# Changes to a minibinder for Acidilobus adenylate cyclase

The target is adenylate cyclase from Acidilobus.

Target sequence: MDHVEVEVKLRVPCSQLELIANRAIQAGGKVEGPLEEIDVYYQHPCRDLKVSDEALRVRYVNGSPRSITYKGPREAGQFKARREVIVDVGSDPDVLLRQLGFEPAIRVSKARTYIRLGNVELTLDNVEGLGCFVEVESLRGKDEDVSAAIKALDIRGEVVNRTYAELVAELSSGSVRST

Starting binder: MEEKIKNLSKEEVIEELKKVLKRIEEADKKGDEEELEKLFSYLYALYKYVKGKNYPFSFPAIYGAEKLIKELEES

Folding the sequences together gives this model.
């Protein structure tokens, strides 16, 4: 059964994370976190993953390795779709990847709080070096779920179409501020 | 910041918490993000003063402060 996952990322003032969380909890939201998530993105020894729009990421949660994820190229269109292959891990895969020629390239560190509210899941992020963000995902793949949650929770922010890894990479290059 | 919060009685802590919560509500209505940042920072400092530990982000500080006021009033 095919289904469409729909989400939006918004940059917000960090004070808004507390206010959004309070409104979501008052509306019956279920909270998990904050979790300390560290995402390490690897460079492939023979392919430039930035050029091919691919990613290989190892995620650590509260200091423990949790998963290794491959993400395929983003497809253009109304919905941005991307193949994901996720493998849960019980041990740190870093040495294995390095032995195969992969090298860590980008590290994204964030404090993330999850809130399940009705038909959406919110993530409230404080991202090291980038500031604060809210992601809203429809659990049903419907645009109206996302729009309704933004309105009901009074989420005011700038829509961001870049990934955290891309934003972090821009800081390292000394790029002119884009968003 | 911690230098401003010391030797507060239980009644003074309750009063400060209530004042901060009211100011947060007012600043939110005005959209005053700079004031909100200052007020949340102060709220976290009051919480740490009373509990001896940092406020966990998993509960909104507003909710945590309201609960703390009730606990202090009942003690």
């Amino acid at each position: 059964m095919d289904h469409v996952e729909v989400e939006v990322k918004l940059r917000v003032p960090c004070s808004q994370l507390e206010l959004i969380a309070n409104r979501a909890i008052q509306a019956g939201g279920k909270v998990e976190g904050p979790l300390e998530e560290i995402d390490v993105y690897y460079q492939h020894p023979c392919r430039d993953l930035k050029v091919s729009d691919e990613a290989l990421r190892v995620r650590y949660v509260n200091g423990s390795p949790r998963s290794i994820t491959y993400k395929g190229p983003r497809e253009a269109g109304q919905f941005k779709a991307r193949r994901e292959v996720i493998v849960d891990v019980g041990s740190d895969p870093d040495v294995l990847l390095r032995q195969l020629g992969f090298e860590p390239a980008i590290r994204v560190s964030k404090a993330r709080t999850y809130i399940r509210l009705g038909n959406v899941e919110l993530t409230l992020d404080n991202v090291e070096g980038l500031g604060c963000f809210v992601e809203v995902e429809s659990l049903r793949g419907k645009d109206e779920d996302v729009s309704a949650a933004i309105k009901a929770l009074d989420i005011r922010g700038e829509v961001v179409n870049r990934t955290y890894a891309e934003l972090v990479a821009e800081l390292s290059s000394g790029s002119v501020r884009s968003t | 910041m911690e230098e401003k919060i010391k030797n507060l009685s239980k009644e003074e802590v309750i009063e400060e918490l209530k004042k901060v919560l009211k100011r947060i509500e007012e600043a939110d209505k005005k959209g005053d993000e700079e004031e909100l940042e200052k007020l949340f920072s102060y709220l976290y400092a009051l919480y740490k003063y009373v509990k001896g530990k940092n406020y966990p982000f998993s509960f909104p500080a507003i909710y945590g402060a309201e609960k703390l006021i009730k606990e202090l009033e009942e003690s």

All structures and binding effects here are computed, not measured.

## S58P, F59Y, P60G

What do S58P, F59Y and P60G do in the binder's loop?

Prediction: The mutant ranks higher and becomes the parent for further changes. Phe59 only grazed the target's Glu18, whereas Tyr59 packs against target Leu17, Glu18, Ala21, Thr113 and Leu124. Pro58 settles against target Gly33 and Pro34, which serine merely brushed. Gly60 trades proline's packing on target Ala21, Asn22 and Ile25 for a backbone hydrogen bond to Glu18. Glycine's flexibility may help seat the ring.

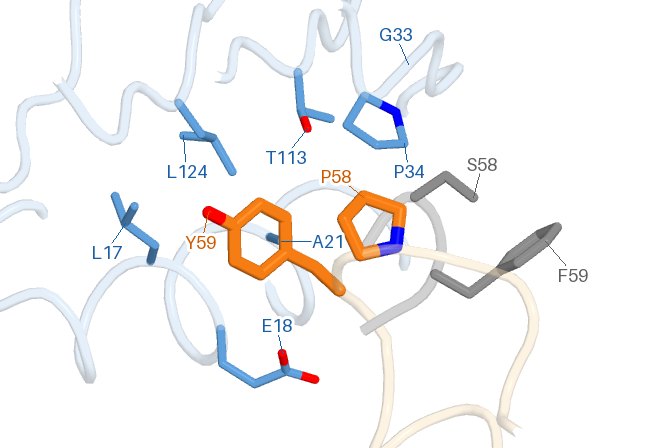
F59Y and S58P with target Leu17, Glu18, Ala21, Gly33 and Pro34; old side chains are gray, new ones orange and target residues blue. In every panel, a dashed line is a polar contact in that particular model; some don't hold up in repeat predictions, and the text doesn't count them.

## D28Q, E33W, F40Y, Y59L

How does the parent respond to D28Q, E33W, F40Y and Y59L?

Prediction: Binding is predicted to be greatly impaired, and no reliable pose emerges. In the parent's first helix, Asp28 forms salt bridges with target Arg23 and Arg156, which neutral glutamine cannot do. Tryptophan lacks the carboxylate of Glu33, which hydrogen-bonds to target Ser15 and Gln16.

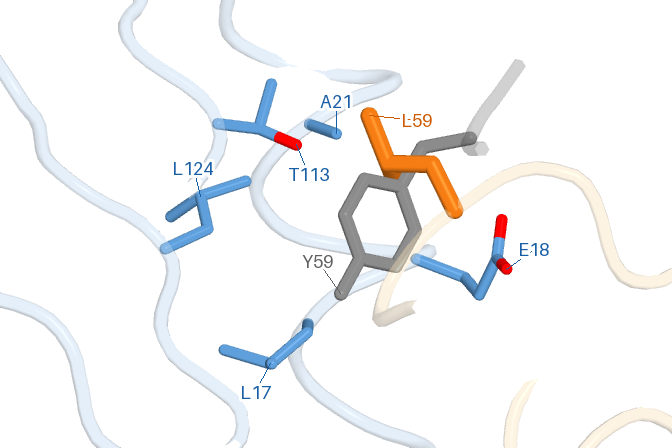
Y59L with target Leu17, Glu18, Ala21, Thr113 and Leu124.

## F40A, A61N, E66L

What follows from F40A, A61N and E66L?

Prediction: Predicted affinity is much lower, with placement uncertain. Phe40, in the binder's second helix, packs against target Glu18 and Leu19, and alanine probably leaves a gap. Asparagine might also crowd the spot where Ala61, in the third helix, makes a backbone hydrogen bond to target Glu18.

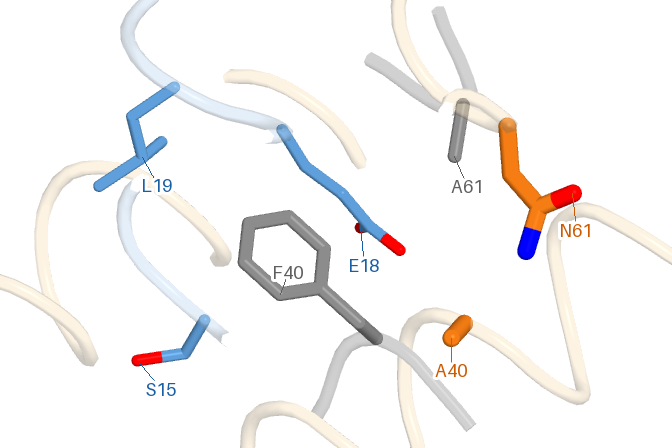
F40A and A61N with target Ser15, Glu18 and Leu19.

## F40M, Y63R, E66K

Where do F40M, Y63R and E66K leave the binder?

Prediction: It ranks far below the parent and has no trustworthy pose. Methionine is hydrophobic but lacks the flat face of Phe40. The binder's Tyr63 and Glu66 only skim the target near Gln26, so their contacts say little about the added positive charges.

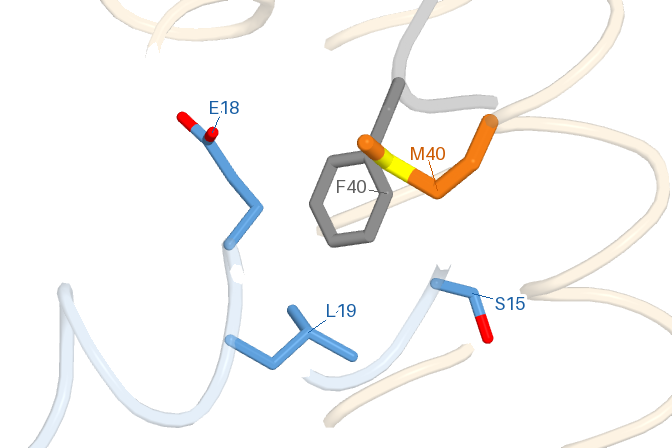
F40M with target Ser15, Glu18 and Leu19.

## D28E, L36F, F40Y, I62V

What is the effect of D28E, L36F, F40Y and I62V?

Prediction: The predicted effect is strongly negative, and the binding mode is unresolved. Leu36 lies against target Ser15 and Leu19, and Ile62 against target Asn22. Each change broadly keeps the chemistry but alters size, suggesting that shape matters here.

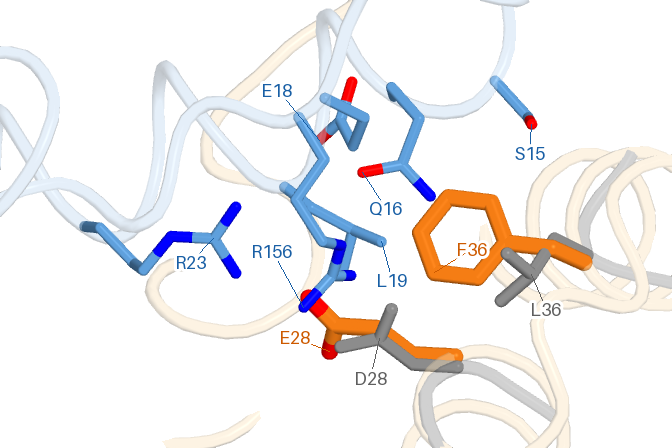
D28E and L36F, overlaid on the parent's pose, with target Ser15, Leu19, Arg23 and Arg156.

## E33D, L36P, F40L, Y59Q

How do E33D, L36P, F40L and Y59Q fare?

Prediction: The mutant ranks much lower and cannot be placed with confidence. Proline may distort the second helix, which holds the binder's Glu33, Leu36 and Phe40 against the target. Two aromatic packing surfaces also disappear.

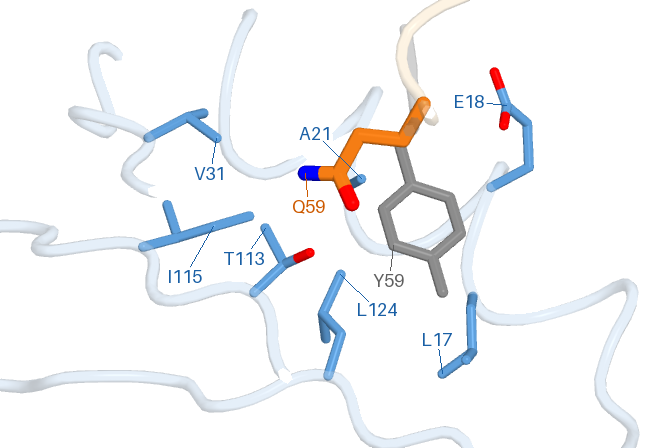
Y59Q, overlaid on the parent's pose, with target Leu17, Glu18, Ala21 and Leu124.

## D28S, A61Q, E66K

What happens with D28S, A61Q and E66K?

Prediction: Predicted affinity is far lower, and the pose is in doubt. Serine cannot reproduce Asp28's salt bridges to the target's arginines, and glutamine adds bulk where Ala61 approaches target Glu18. Either could contribute.

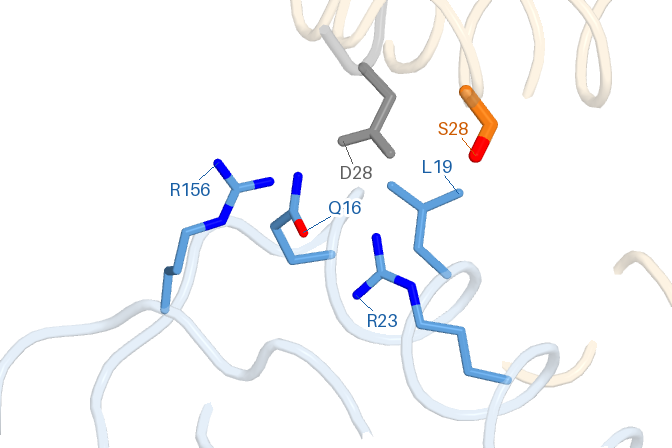
D28S with target Gln16, Leu19, Arg23 and Arg156.

## E33H, F57A, E66Q

How do E33H, F57A and E66Q compare with the parent?

Prediction: They are predicted to improve binding, and all three carry forward. His33 keeps glutamate's contact with target Pro13 and hydrogen bond to Ser15, gaining packing on Ser15 but losing the bond to Gln16. The amide of Gln66 hydrogen-bonds to target Gln26, which Glu66 hardly reached. The binder's Glu37 now packs against target Ser15 too. Loop position 57 has no lasting contact either way.

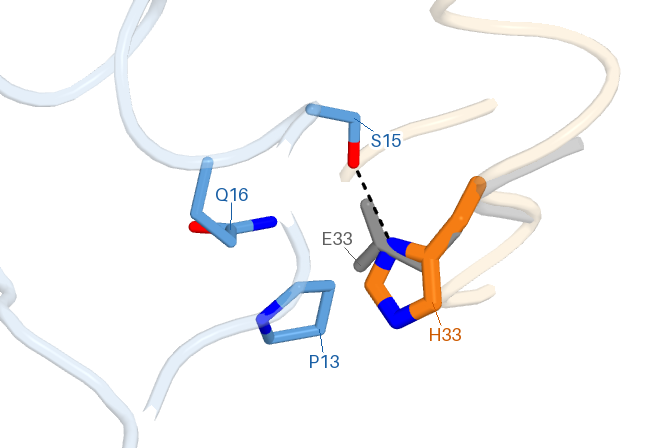
E33H with target Pro13, Ser15 and Gln16.

## V20A, H33E, E37Q, Y55W

What comes of V20A, H33E, E37Q and Y55W?

Prediction: Predicted affinity is higher, making this the new parent. Glu33 keeps the contact with target Pro13 and the bond to Ser15, but not histidine's packing on Ser15. Gln37, in the second helix, still rests on that serine but loses glutamate's hydrogen bond to its backbone. Binder positions 20 and 55 make no steady contact before or after, so the contacts do not explain the gain.

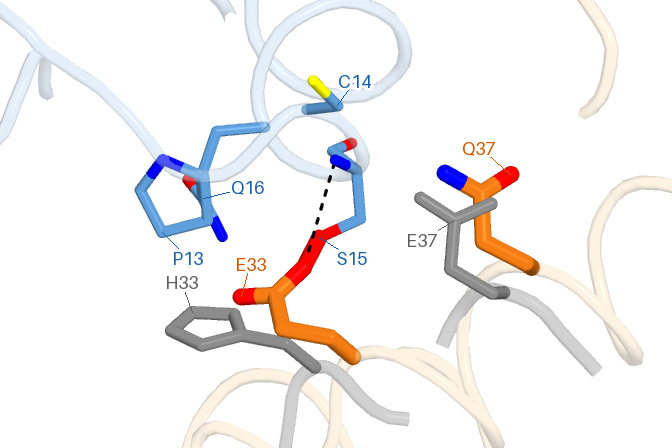
H33E and E37Q with target Pro13, Cys14, Ser15 and Gln16.

## I24L, E33F, Y59I

What do I24L, E33F and Y59I do to the ranking?

Prediction: The mutant ranks far lower, without a dependable pose. Phenylalanine's side chain cannot hydrogen-bond to target Ser15 as Glu33 does, and branched isoleucine probably covers less of the target than Tyr59. Binder Ile24 makes only glancing contact with target Leu19.

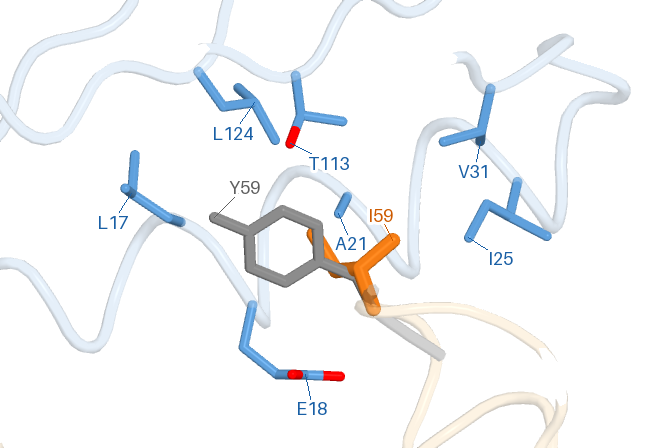
Y59I, overlaid on the parent's pose, with target Leu17, Glu18, Ala21 and Leu124.

## D28L, L36I, Q37N

How does the binder take D28L, L36I and Q37N?

Prediction: The predicted effect is sharply negative, leaving its position unclear. In this parent, Asp28 hydrogen-bonds to target Gln16 and forms a salt bridge with Arg156, and leucine can do neither. The other changes reshape two side chains resting on target Ser15.

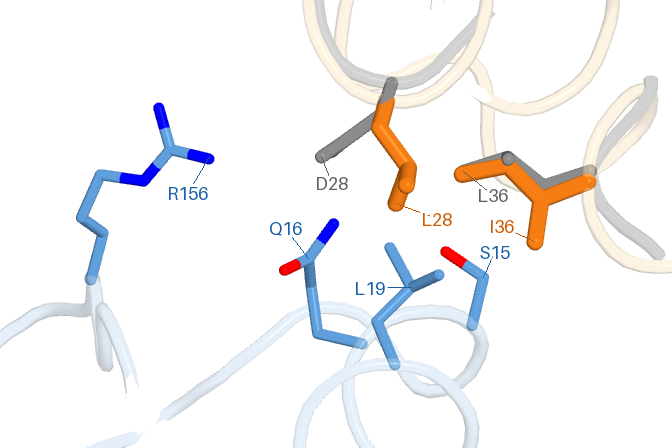
D28L and L36I, overlaid on the parent's pose, with target Ser15, Gln16, Leu19 and Arg156.

## Y59F, G60P, Q66E

What happens when Y59F, G60P and Q66E restore three starting residues?

Prediction: Predicted affinity is much lower. Phe59 leaves tyrosine's broad patch and packs only against target Val31. Pro60 packs on target Glu18, Ala21, Asn22 and Ile25, but glycine's backbone bond to Glu18 is gone, as is binder Ile62's to Asn22. Glu66 still bonds to target Gln26, so the loop changes are the likelier cause.

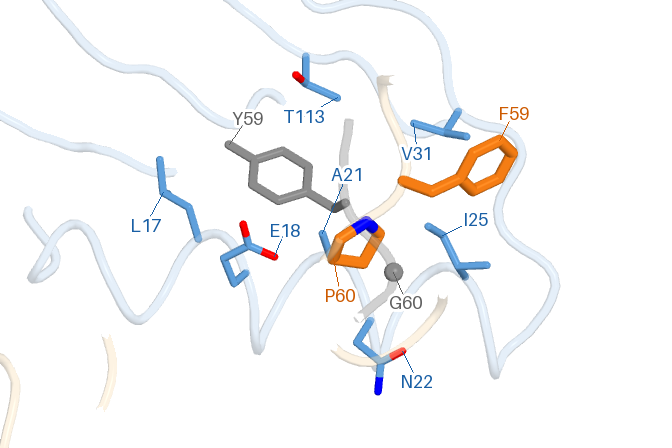
Y59F and G60P with target Leu17, Glu18, Ala21, Asn22, Ile25 and Val31.

## D28E, N54D, Y59F, Q66E

Where does a mutant with D28E, N54D, Y59F and Q66E stand?

Prediction: It ranks well below the parent, with no convincing pose. Binder Gly60 remains, so losing the Tyr59 hydroxyl may matter in itself. However, the longer Glu28 could also misplace its charge beside target Arg156. Binder Asn54 has no stable contact to lose.

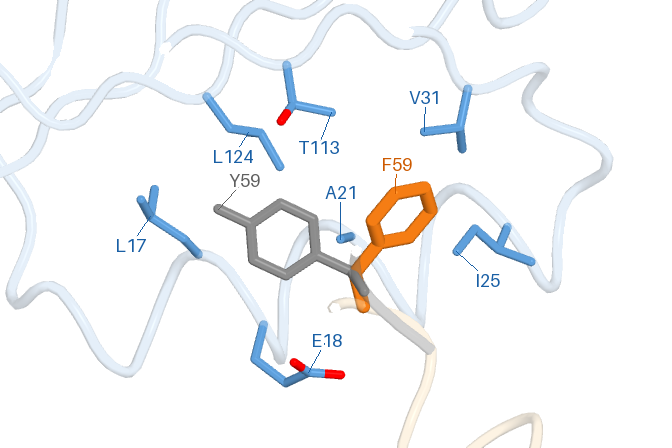
Y59F, overlaid on the parent's pose, with target Leu17, Glu18, Ala21 and Val31.

## L36M, Q37E, P58S, Y59Q

What is expected of L36M, Q37E, P58S and Y59Q?

Prediction: They are predicted to impair binding severely, and the docking is unreliable. Pro58 packs against target Val31, Gly33 and Pro34, next to the patch under Tyr59. Two polar, flexible replacements probably suit this largely nonpolar surface poorly.

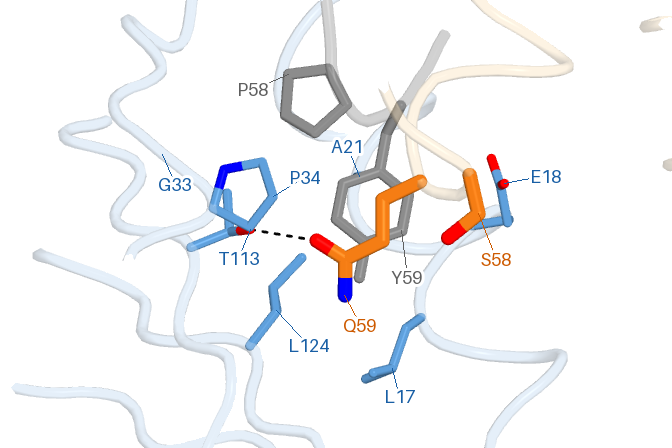
Y59Q and P58S with target Leu17, Glu18, Ala21, Gly33 and Pro34.

## D28Q, E33Q, I62M

How do D28Q, E33Q and I62M affect the design?

Prediction: The mutant ranks much lower. Gln28 still packs on target Leu19 but loses the hydrogen bond to Gln16 and the salt bridge to Arg156. Gln33 and Met62 preserve their predecessors' contacts with target Pro13, Ser15 and Asn22. This points to the Asp28 carboxylate, without isolating it.

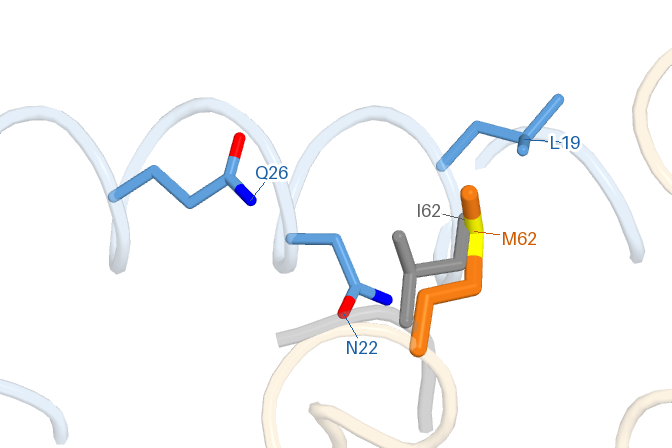
I62M with target Leu19, Asn22 and Gln26.

## D28E, E33N, Y63K

What results from D28E, E33N and Y63K?

Prediction: Predicted affinity is far lower, and no pose is credible. In this parent, Tyr63 packs against target Ile25 and Gln26 and makes a backbone hydrogen bond to Asn22. Lysine probably covers that surface less well, while the other changes alter the reach of two polar side chains.

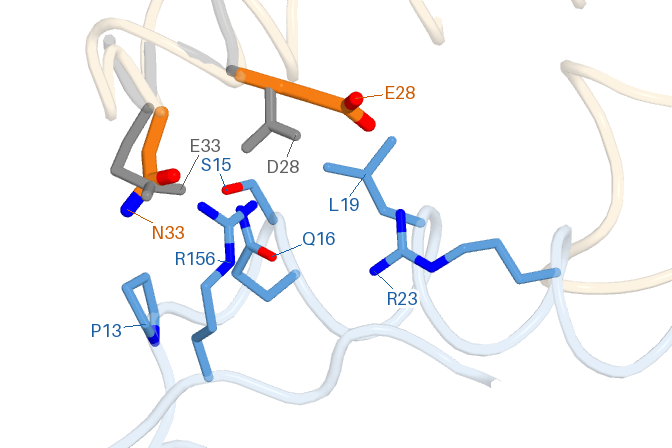
E33N and D28E, overlaid on the parent's pose, with target Ser15, Gln16 and Arg156.

## L36F, Y44I, Y59E

How do L36F, Y44I and Y59E turn out?

Prediction: The predicted effect is heavily negative, with the pose undetermined. Tyr44, in the binder's second helix, packs against and hydrogen-bonds to target Glu18, and isoleucine has no hydroxyl to offer. Glu59 would bring a negative charge near that same glutamate, which may repel it.

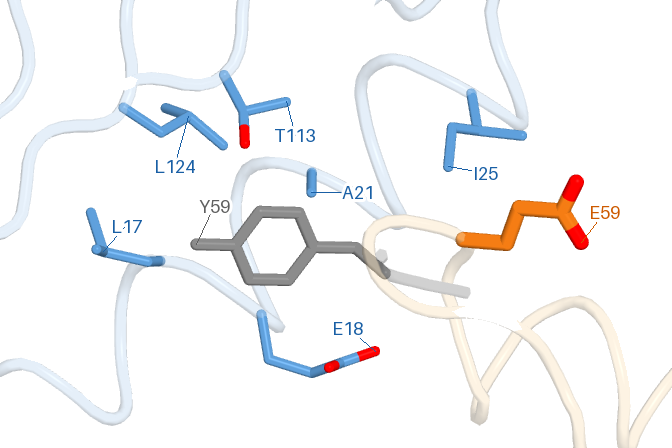
Y59E, overlaid on the parent's pose, with target Leu17, Glu18, Ala21 and Leu124.

## What the predictions favor

The best design carries V20A, E37Q, Y55W, F57A, S58P, F59Y, P60G and E66Q. It ranks far above the starting binder, and its modelled interface is confident.

Final binder: MEEKIKNLSKEEVIEELKKALKRIEEADKKGDEEELQKLFSYLYALYKYVKGKNWPAPYGAIYGAQKLIKELEES

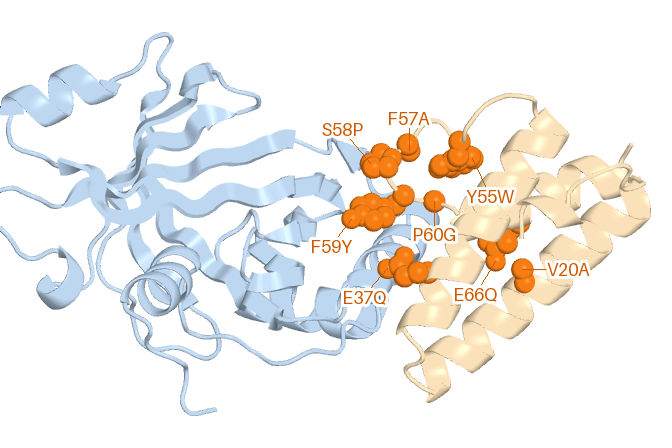
The final complex, with the target pale blue, the binder pale orange and side chains that differ from the start as orange spheres.

Changes always came in groups, so individual preferences are inferred. The predictions favor a binder that follows the target helix from Ser15 to Gln26 and covers the neighboring strands with a loop. In that loop they favor a compact Pro58, an aromatic Tyr59 over target Leu17, Ala21, Thr113 and Leu124, and a flexible Gly60.

Target Glu18 takes hydrogen bonds from binder Tyr44 and the backbones of Gly60 and Ala61, and target Asn22 from the backbones of Ile62 and Tyr63. The binder's short, acidic Asp28 suits target Gln16 and Arg156, while its hydrophobic Phe40 covers Leu19. At target Ser15, binder position 33 accommodates glutamate or histidine as a hydrogen-bond partner, with Leu36 and Gln37 packing alongside. Binder Gln66 offers a polar partner to target Gln26.

The predictions argue against replacing the binder's Asp28, Leu36, Phe40 or Tyr59, even with similar residues, and against enlarging Ala61 or putting proline at position 60. Every mutant that does so ranks far below its parent.